Engineer: The target is a DUF4287 domain-containing protein, possibly just one domain of it. Its sequence is MGLSPKEMETAIINNLPAKTGKSINEWFNVLLKENLASNKEMKACLKEKHQVGHFQAQTIVKMYLEQ
The starting nanobody, numbered sequentially rather than by an antibody scheme, is QVQLVESGGGSVQAGGSLRLSCAASGNISSILAIGWFRQAPGKEREGVAALTTVRERTYYADSVKGRFTVSLDNAKNTVYLQMNSLKPEDTALYYCAAQVRYRGREYLKTSSYDYWGQGTQVTVSA

The predicted pose of the binder on its target:
């Protein structure tokens, strides 16, 4: 049985500590300190500099910008 | 585990002001948002104001916009609710709540919150 998109998003967010070593709030602080201008730059920073997976990075940046 | 302690409640005349405090302790770095809720006798608990902890975005119920202000003091791990131009209908037990697990962005819904304080009474007389 598959999860709805909202349930998948919630699961990704809540599993961030196990998957990435940081909670979503900790990742928000990383993005805040980086002070990057665009969605693309933020995702690239998480993926390339911090080795965050694609879905995790996409979700982190989405939530950060939607705050 | 997160513990929340409200303070600052009391009795005031209509038109008056009060400032409520919500002091957080425990695993405070995990808190995504703090919300203020209220419950008058015989009514359901309703959202009043909320604040996200990193970007400090604020949310308000229509009934309190322009009168109430939520703010965060990171140094003290305390969220404040400044209540101005108080009305008798603001009389209620006021609770703060913390979202630790992400449950969406509906910050004025009780279902979005994991930890709750014990409440502080606000009474506004005519």
């Amino acid at each position: 049985m598959g999860l709805s998109p909202k349930e998948m998003e919630t699961a990704i967010i809540n599993n961030l500590p196990a998957k990435t070593g940081k909670s979503i709030n900790e990742w928000f602080n990383v993005l805040l300190k980086e002070n990057l201008a665009s969605n693309k730059e933020m995702k690239a920073c998480l993926k390339e500099k911090h080795q965050v997976g694609h879905f995790q990075a996409q979700t982190i940046v989405k939530m950060y910008l939607e705050q | 585990q997160v513990q929340l302690v409200e303070s600052g409640g009391g009795s005031v005349q209509a038109g008056g002001s009060l400032r409520l405090s919500c002091a957080a302790s425990g695993n405070i770095s995990s808190i995504l948002a703090i919300g203020w809720f209220r419950q008058a006798p015989g009514k359901e608990r309703e959202g009043v104001a909320a604040l996200t902890t990193v970007r400090e975005r604020t949310y308000y119920a229509d009934s309190v916009k322009g009168r109430f202000t939520v703010s965060l003091d990171n140094a003290k791990n305390t969220v404040y609710l400044q209540m101005n131009s108080l009305k008798p209908e603001d009389t209620a037990l006021y609770y703060c709540a913390a979202q630790v697990r992400y449950r969406g962005r509906e910050y004025l819904k009780t279902s979005s919150y994991d930890y709750w304080g014990q409440g502080t009474q606000v009474t506004v007389s005519a």
Where is the site?

Analyst: It covers helical stretches around target Asn14, Asn25 and Tyr64, plus the terminal Gln67. All structures and binding outcomes here are computed, not measured. Residues are the binder's unless marked as the target's, and each mutant builds on the reference, the best design so far.

Engineer: Ser30 in CDR1 grazes target Asn25, while Arg57 in CDR2 and Arg105 in CDR3 hydrogen-bond to the backbone of target Gln67 and Glu66, respectively. Would Ser30Arg, Arg57Tyr and Arg105Tyr give me a better binder?

Analyst: No, a worse one is predicted, with no reliable pose. Losing two arginines beside the target's acidic end may matter.

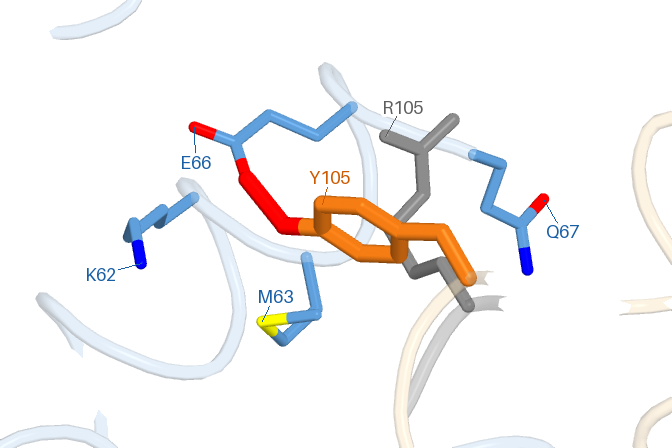
Arg105Tyr near target Met63 and Glu66, with the old side chain gray, the new orange and target residues blue. Here and below, any dashes link polar atoms that lie close in one sampled model; the text follows the consensus of the predictions, so the two can differ.

Engineer: In CDR3, Arg101 rests against target Asn14, and Tyr102 against target Ile13 and Met63. How do Arg101Tyr and Tyr102Leu affect affinity?

Analyst: Predicted affinity decreases, and placement becomes uncertain. Leucine may not fill the ring's space.

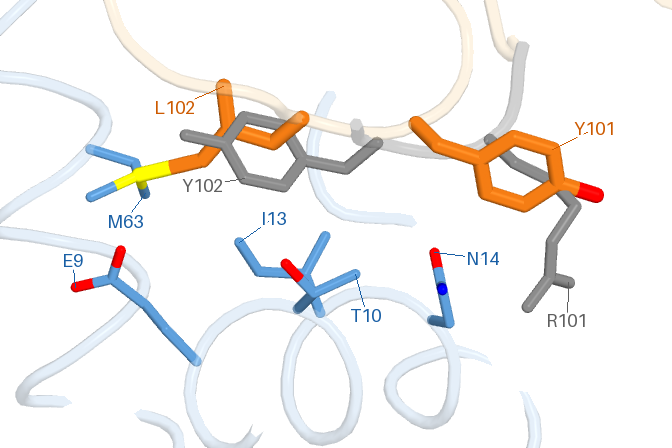
Arg101Tyr and Tyr102Leu near target Ile13, Asn14 and Met63.

Engineer: Would Ser30Asn, at that light contact with target Asn25, bind less well?

Analyst: No, about as well in the model, so the reference stays. Asn30 hydrogen-bonds to target Ser23, but Thr53 loses its bond to target Asn25, perhaps an even trade.

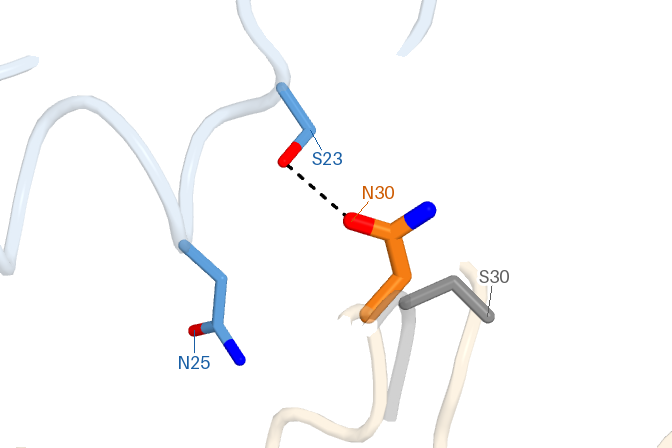
Ser30Asn near target Ser23 and Asn25.

Engineer: Ile31's backbone hydrogen-bonds to target Asn25. Suppose Ile31Val were present: a poorer binder?

Analyst: No, it is predicted to be about as good, and is not kept. The bond survives, as suits a main-chain contact.

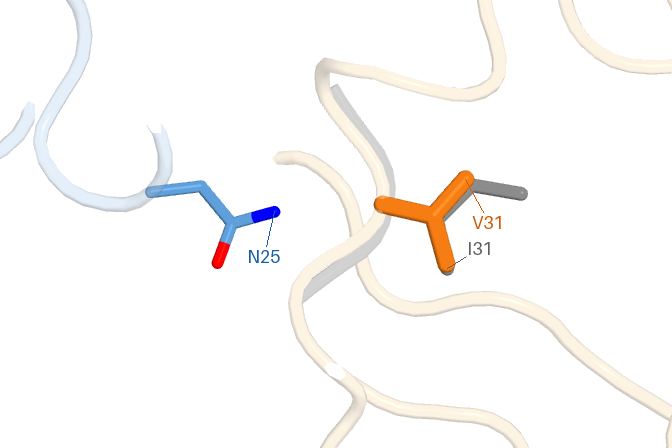
Ile31Val near target Asn25.

Engineer: Tyr59 in CDR2 brushes target Gln67. Would ordering Tyr59Arg get me a better binder?

Analyst: Yes, by prediction, and it becomes the reference. Arg59 also only brushes that residue, and Arg57 loses its bond there, so contacts don't explain the gain. Attraction to the target's acidic end might.

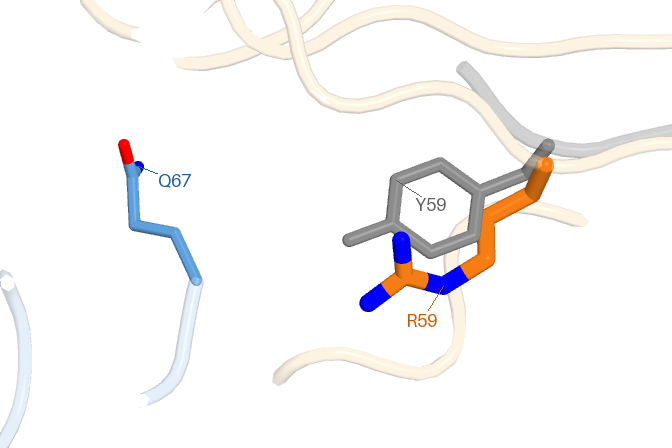
Tyr59Arg near target Gln67.

Engineer: Ile31 bonds to target Asn25, and Leu32 lightly touches target Ile24 and Asn25. What do Ile31Val and Leu32Tyr do?

Analyst: Computed affinity falls, although Val31 keeps the bond and Tyr32 lies against target Ile24. Ile31Val alone was neutral, so the bulkier tyrosine is the likely cause.

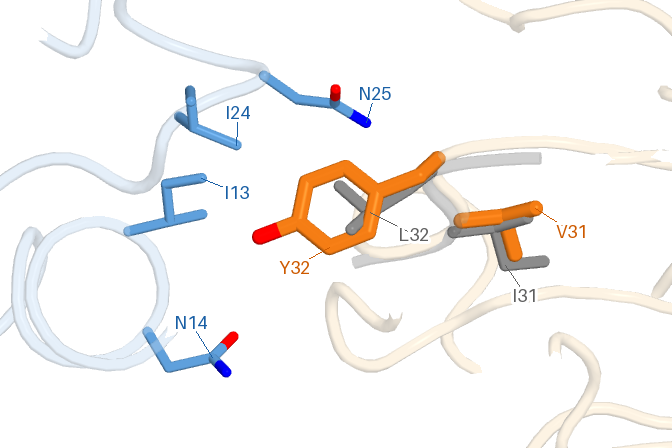
Ile31Val and Leu32Tyr near target Ile24 and Asn25.

Engineer: Arg59 skims target Gln67, Arg101 meets target Asn14, and Tyr102 covers target Thr10, Ile13 and Met63. Would Arg59Thr, Arg101His and Tyr102Thr bind less well?

Analyst: Yes, in the model. The pose shifts, with His101 against target Lys6 and Thr10, and Thr102 against target Met63 and Glu66. New hydrogen bonds apparently cannot offset the lost packing and Arg105's lost salt bridge to target Glu66.

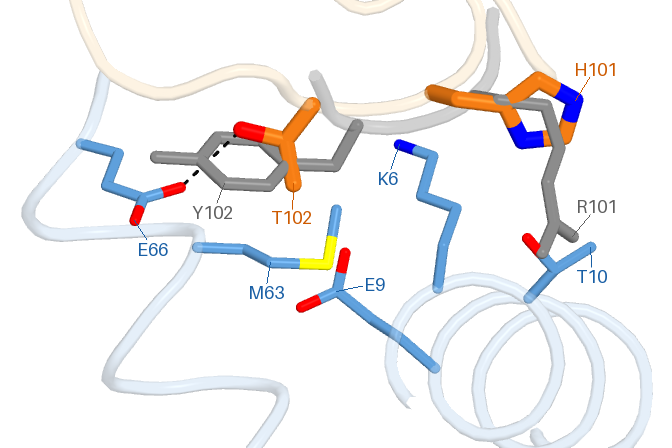
Arg101His and Tyr102Thr near target Lys6, Thr10, Met63 and Glu66, with the old binder laid onto the new pose.

Engineer: Ser29 and Leu32 both graze target Asn25. Would Ser29Lys with Leu32Trp make a poorer binder?

Analyst: Yes, a far poorer one is predicted, without a dependable pose. The larger side chains may crowd CDR1.

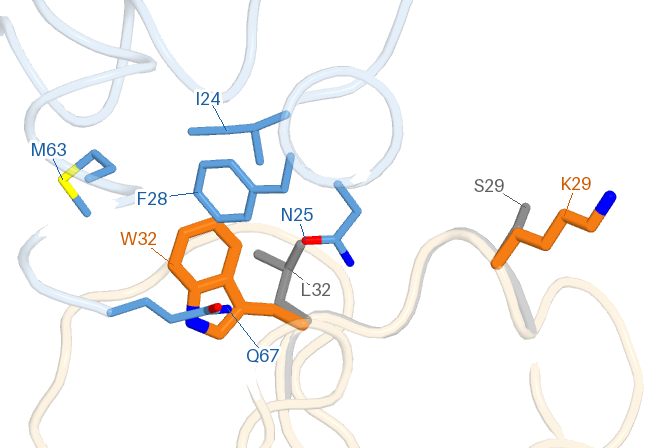
Ser29Lys and Leu32Trp near target Ile24 and Asn25.

Engineer: Ser30 has no stable contact, Arg55 in CDR2 touches target Tyr64 and Gln67, and Glu106 in CDR3 skims target Lys6. Would Ser30Asn, Arg55Thr and Glu106Gly improve binding?

Analyst: Yes, by prediction, and all three enter the reference. Thr55 nestles against target Phe28 and Tyr64 and hydrogen-bonds to target Gln67, while Arg57 gains bonds to the backbone of target Tyr64 and Leu65. The shorter threonine may make room for Arg57, though no substitution can take sole credit.

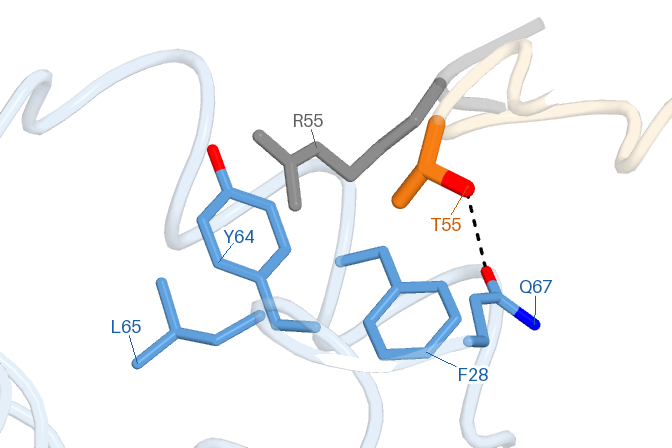
Arg55Thr near target Phe28, Tyr64 and Gln67.

Engineer: Leu32 now sits against target Ile24, and Arg59 bonds to target Gln67's backbone. Evaluate Leu32Thr with Arg59Tyr.

Analyst: Predicted affinity drops sharply. Tyr59 keeps the bond, but Thr32 hardly reaches target Ile24. Thinner hydrophobic packing and the lost charge may both contribute.

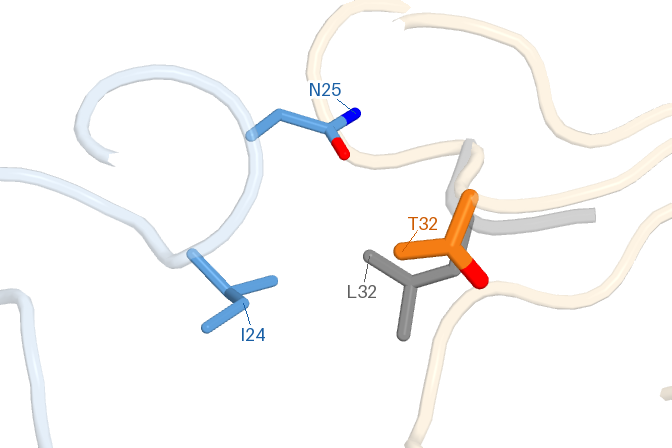
Leu32Thr near target Ile24 and Asn25.

Engineer: Ile31 bonds to target Asn25, Arg57 to target Tyr64 and Leu65, and Arg105 forms salt bridges with target Glu9 and Glu66. Would Ile31Asn, Arg57Leu and Arg105Gln weaken binding?

Analyst: Yes, greatly, in the model. Asn31 keeps its backbone bond, but Leu57 merely leans on target Gln67 and Gln105 disengages. The arginines' lost polar contacts probably account for it.

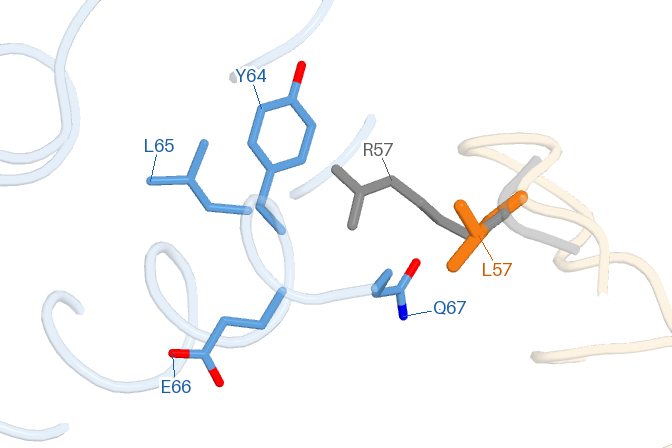
Arg57Leu near target Tyr64, Leu65 and Gln67.

Engineer: In CDR2, Thr52 and Arg59 contact target Gln67, and Val54 rests on target Asn25 and Phe28. Suppose Thr52Asn, Val54Thr and Arg59Tyr were present: a poorer binder?

Analyst: Yes, far poorer by prediction, with no trustworthy pose. Threonine's hydroxyl may suit the target's phenyl ring less than valine's methyl does.

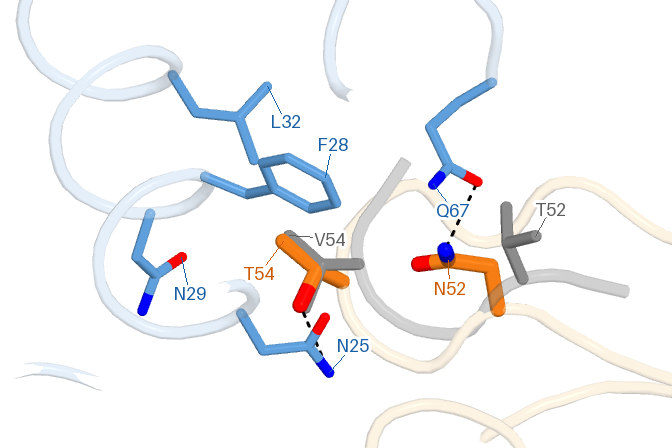
Thr52Asn and Val54Thr near target Asn25, Phe28 and Gln67.

Engineer: Ser29 brushes target Asn25, and Leu32 meets target Ile24. Would Ser29Arg with Leu32Tyr give a better binder?

Analyst: No, a much worse one is expected. Both contacts persist and Tyr32 adds target Asn25, so contacts don't explain it.

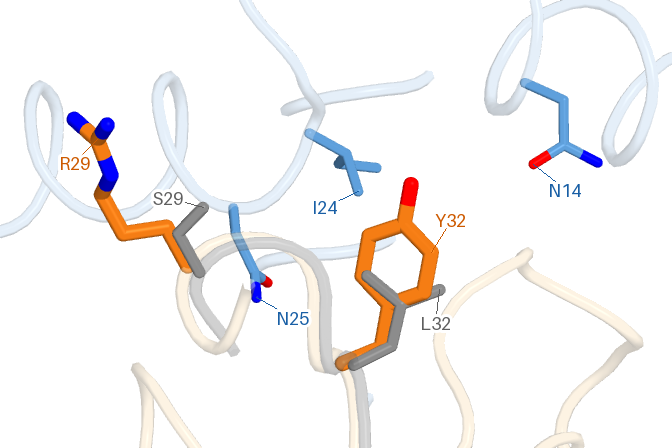
Ser29Arg and Leu32Tyr near target Ile24 and Asn25.

Engineer: Asn30 skims target Asn25, Val54 touches target Asn25 and Phe28, and Arg59 bonds to target Gln67. How do Asn30Tyr, Val54His and Arg59His affect affinity?

Analyst: Computed affinity falls steeply, and no convincing pose emerges. Position 54 may again object to polarity, though three new rings confound the reading.

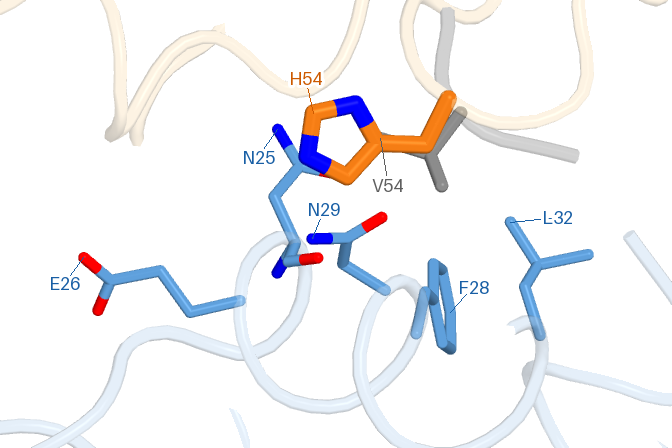
Val54His near target Asn25, Phe28 and Asn29.

Engineer: Leu32 contacts target Ile24, Thr55 target Phe28 and Tyr64, and Arg105 the two target glutamates. Would Leu32Ile, Thr55Arg and Arg105Ser bind less well?

Analyst: Yes, the prediction is weaker. Ile32 keeps its contact, but Ser105 forms no salt bridges. Arg55 bonds to target Tyr64's backbone while Arg57 loses its bonds to target Tyr64 and Leu65, suggesting the arginines compete.

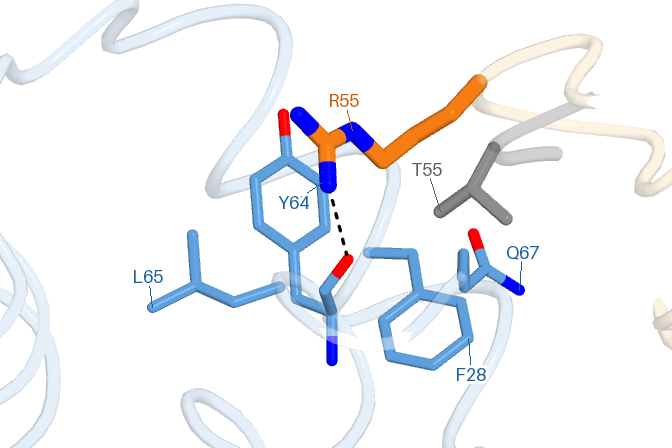
Thr55Arg near target Phe28, Tyr64 and Gln67.

Engineer: Ile31 still bonds to target Asn25. Would Ile31Val make this reference poorer?

Analyst: No, it is modelled as about equal, and the reference stands. The backbone bond holds, so the extra methyl seems dispensable.

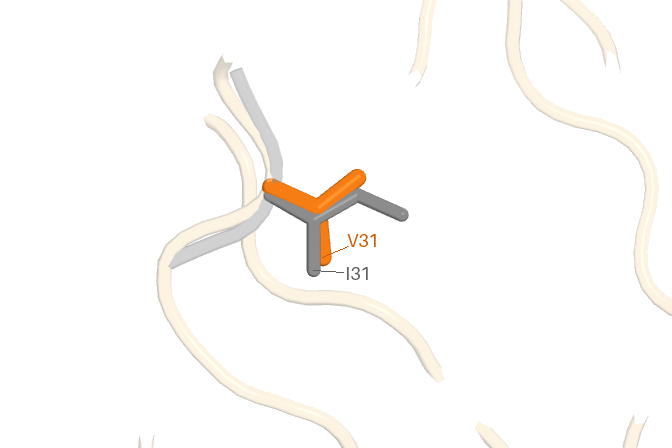
Ile31Val, with no target residue close enough to be drawn.

Engineer: Arg59 bonds to target Gln67's backbone, and Gln99 in CDR3 has no stable contact. Would Arg59Lys with Gln99Met give a better binder?

Analyst: Yes, by prediction, making this the reference. Neither new residue steadily touches the target, though Ser29 gains a backbone bond to target Asn25. Lysine preserves the charge, and any benefit may be indirect.

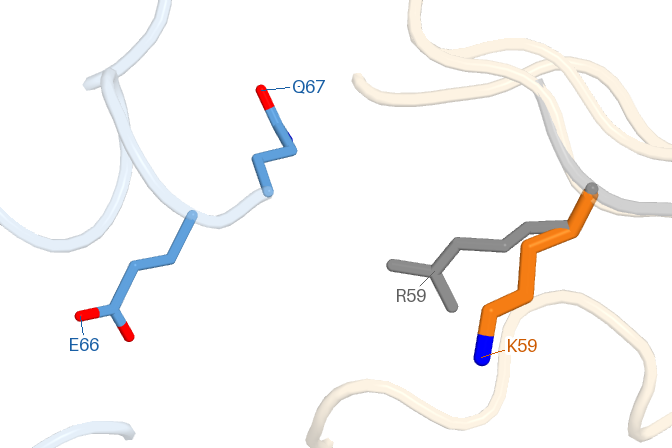
Arg59Lys near target Glu66 and Gln67.

Engineer: Arg57 bonds to the backbone of target Tyr64, Leu65 and Gln67, and Arg105 pairs with target Glu9 and Glu66. Evaluate Arg57Lys with Arg105Phe.

Analyst: Predicted affinity decreases. Lys57 touches target Gln67 without those bonds, and Phe105 only grazes target Lys6. Lysine keeps the charge but lacks arginine's broad array of donors, and phenylalanine cannot form salt bridges.

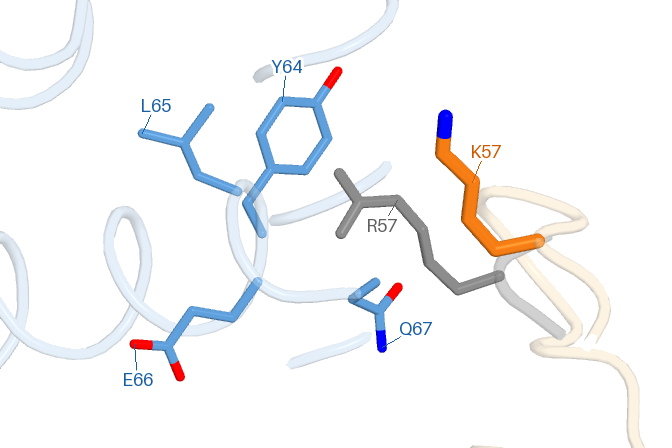
Arg57Lys near target Tyr64, Leu65 and Gln67.

Engineer: Tyr102 spans target Thr10, Ile13 and Met63, its backbone bonding to target Asn14, and Arg103 brushes target Thr10. Would Tyr102Val with Arg103Ile bind less well?

Analyst: Yes, far less well in the model. Ile103 keeps the light contact, but Val102 retains only target Ile13, and Arg57 loses bonds too. Valine is probably too small for this patch.

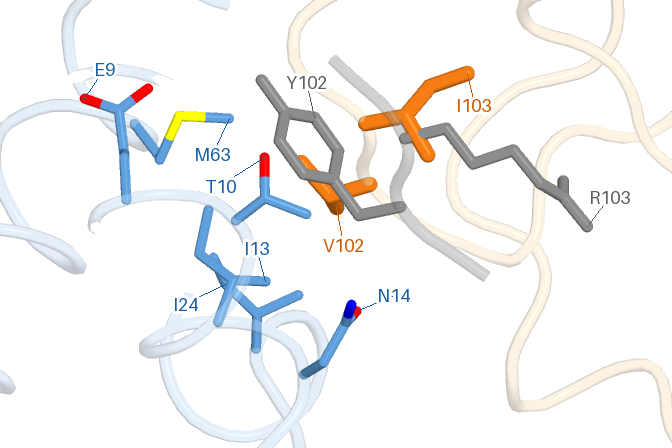
Tyr102Val and Arg103Ile near target Thr10, Ile13 and Met63.

Engineer: Which design is best overall?

Analyst: The one carrying Ser30Asn, Arg55Thr, Tyr59Lys, Gln99Met and Glu106Gly. It is predicted to bind far better than the start, with moderate confidence in the interface. Its sequence is QVQLVESGGGSVQAGGSLRLSCAASGNISNILAIGWFRQAPGKEREGVAALTTVTERTKYADSVKGRFTVSLDNAKNTVYLQMNSLKPEDTALYYCAAMVRYRGRGYLKTSSYDYWGQGTQVTVSA

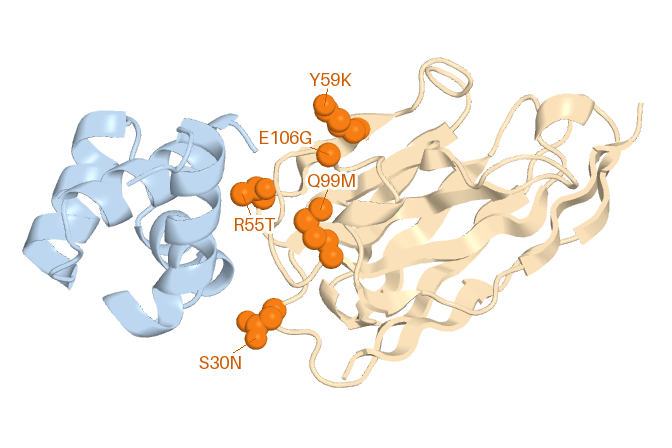
The final complex, with the target pale blue, the binder pale orange and side chains that differ from the start as orange spheres.

Engineer: What does this target want from a binder?

Analyst: The predictions favor a large aromatic at 102, over target Thr10, Ile13 and Met63, with Arg101 against target Asn14. They favor Arg105 between target Glu9 and Glu66, and Arg57 donating hydrogen bonds to the target's terminal backbone, with positive charge nearby at 59. Compact Val54 and Thr55 suit target Phe28, and Thr52 supports target Gln67. CDR1 holds target Asn25 through its backbone, accepting isoleucine or valine at 31, while leucine fares best at 32.

They disfavor aromatics at 32, polar residues at 54, smaller residues at 102 and replacing the arginines at 57 and 105. Most of these substitutions came in groups, so each individual preference remains an inference.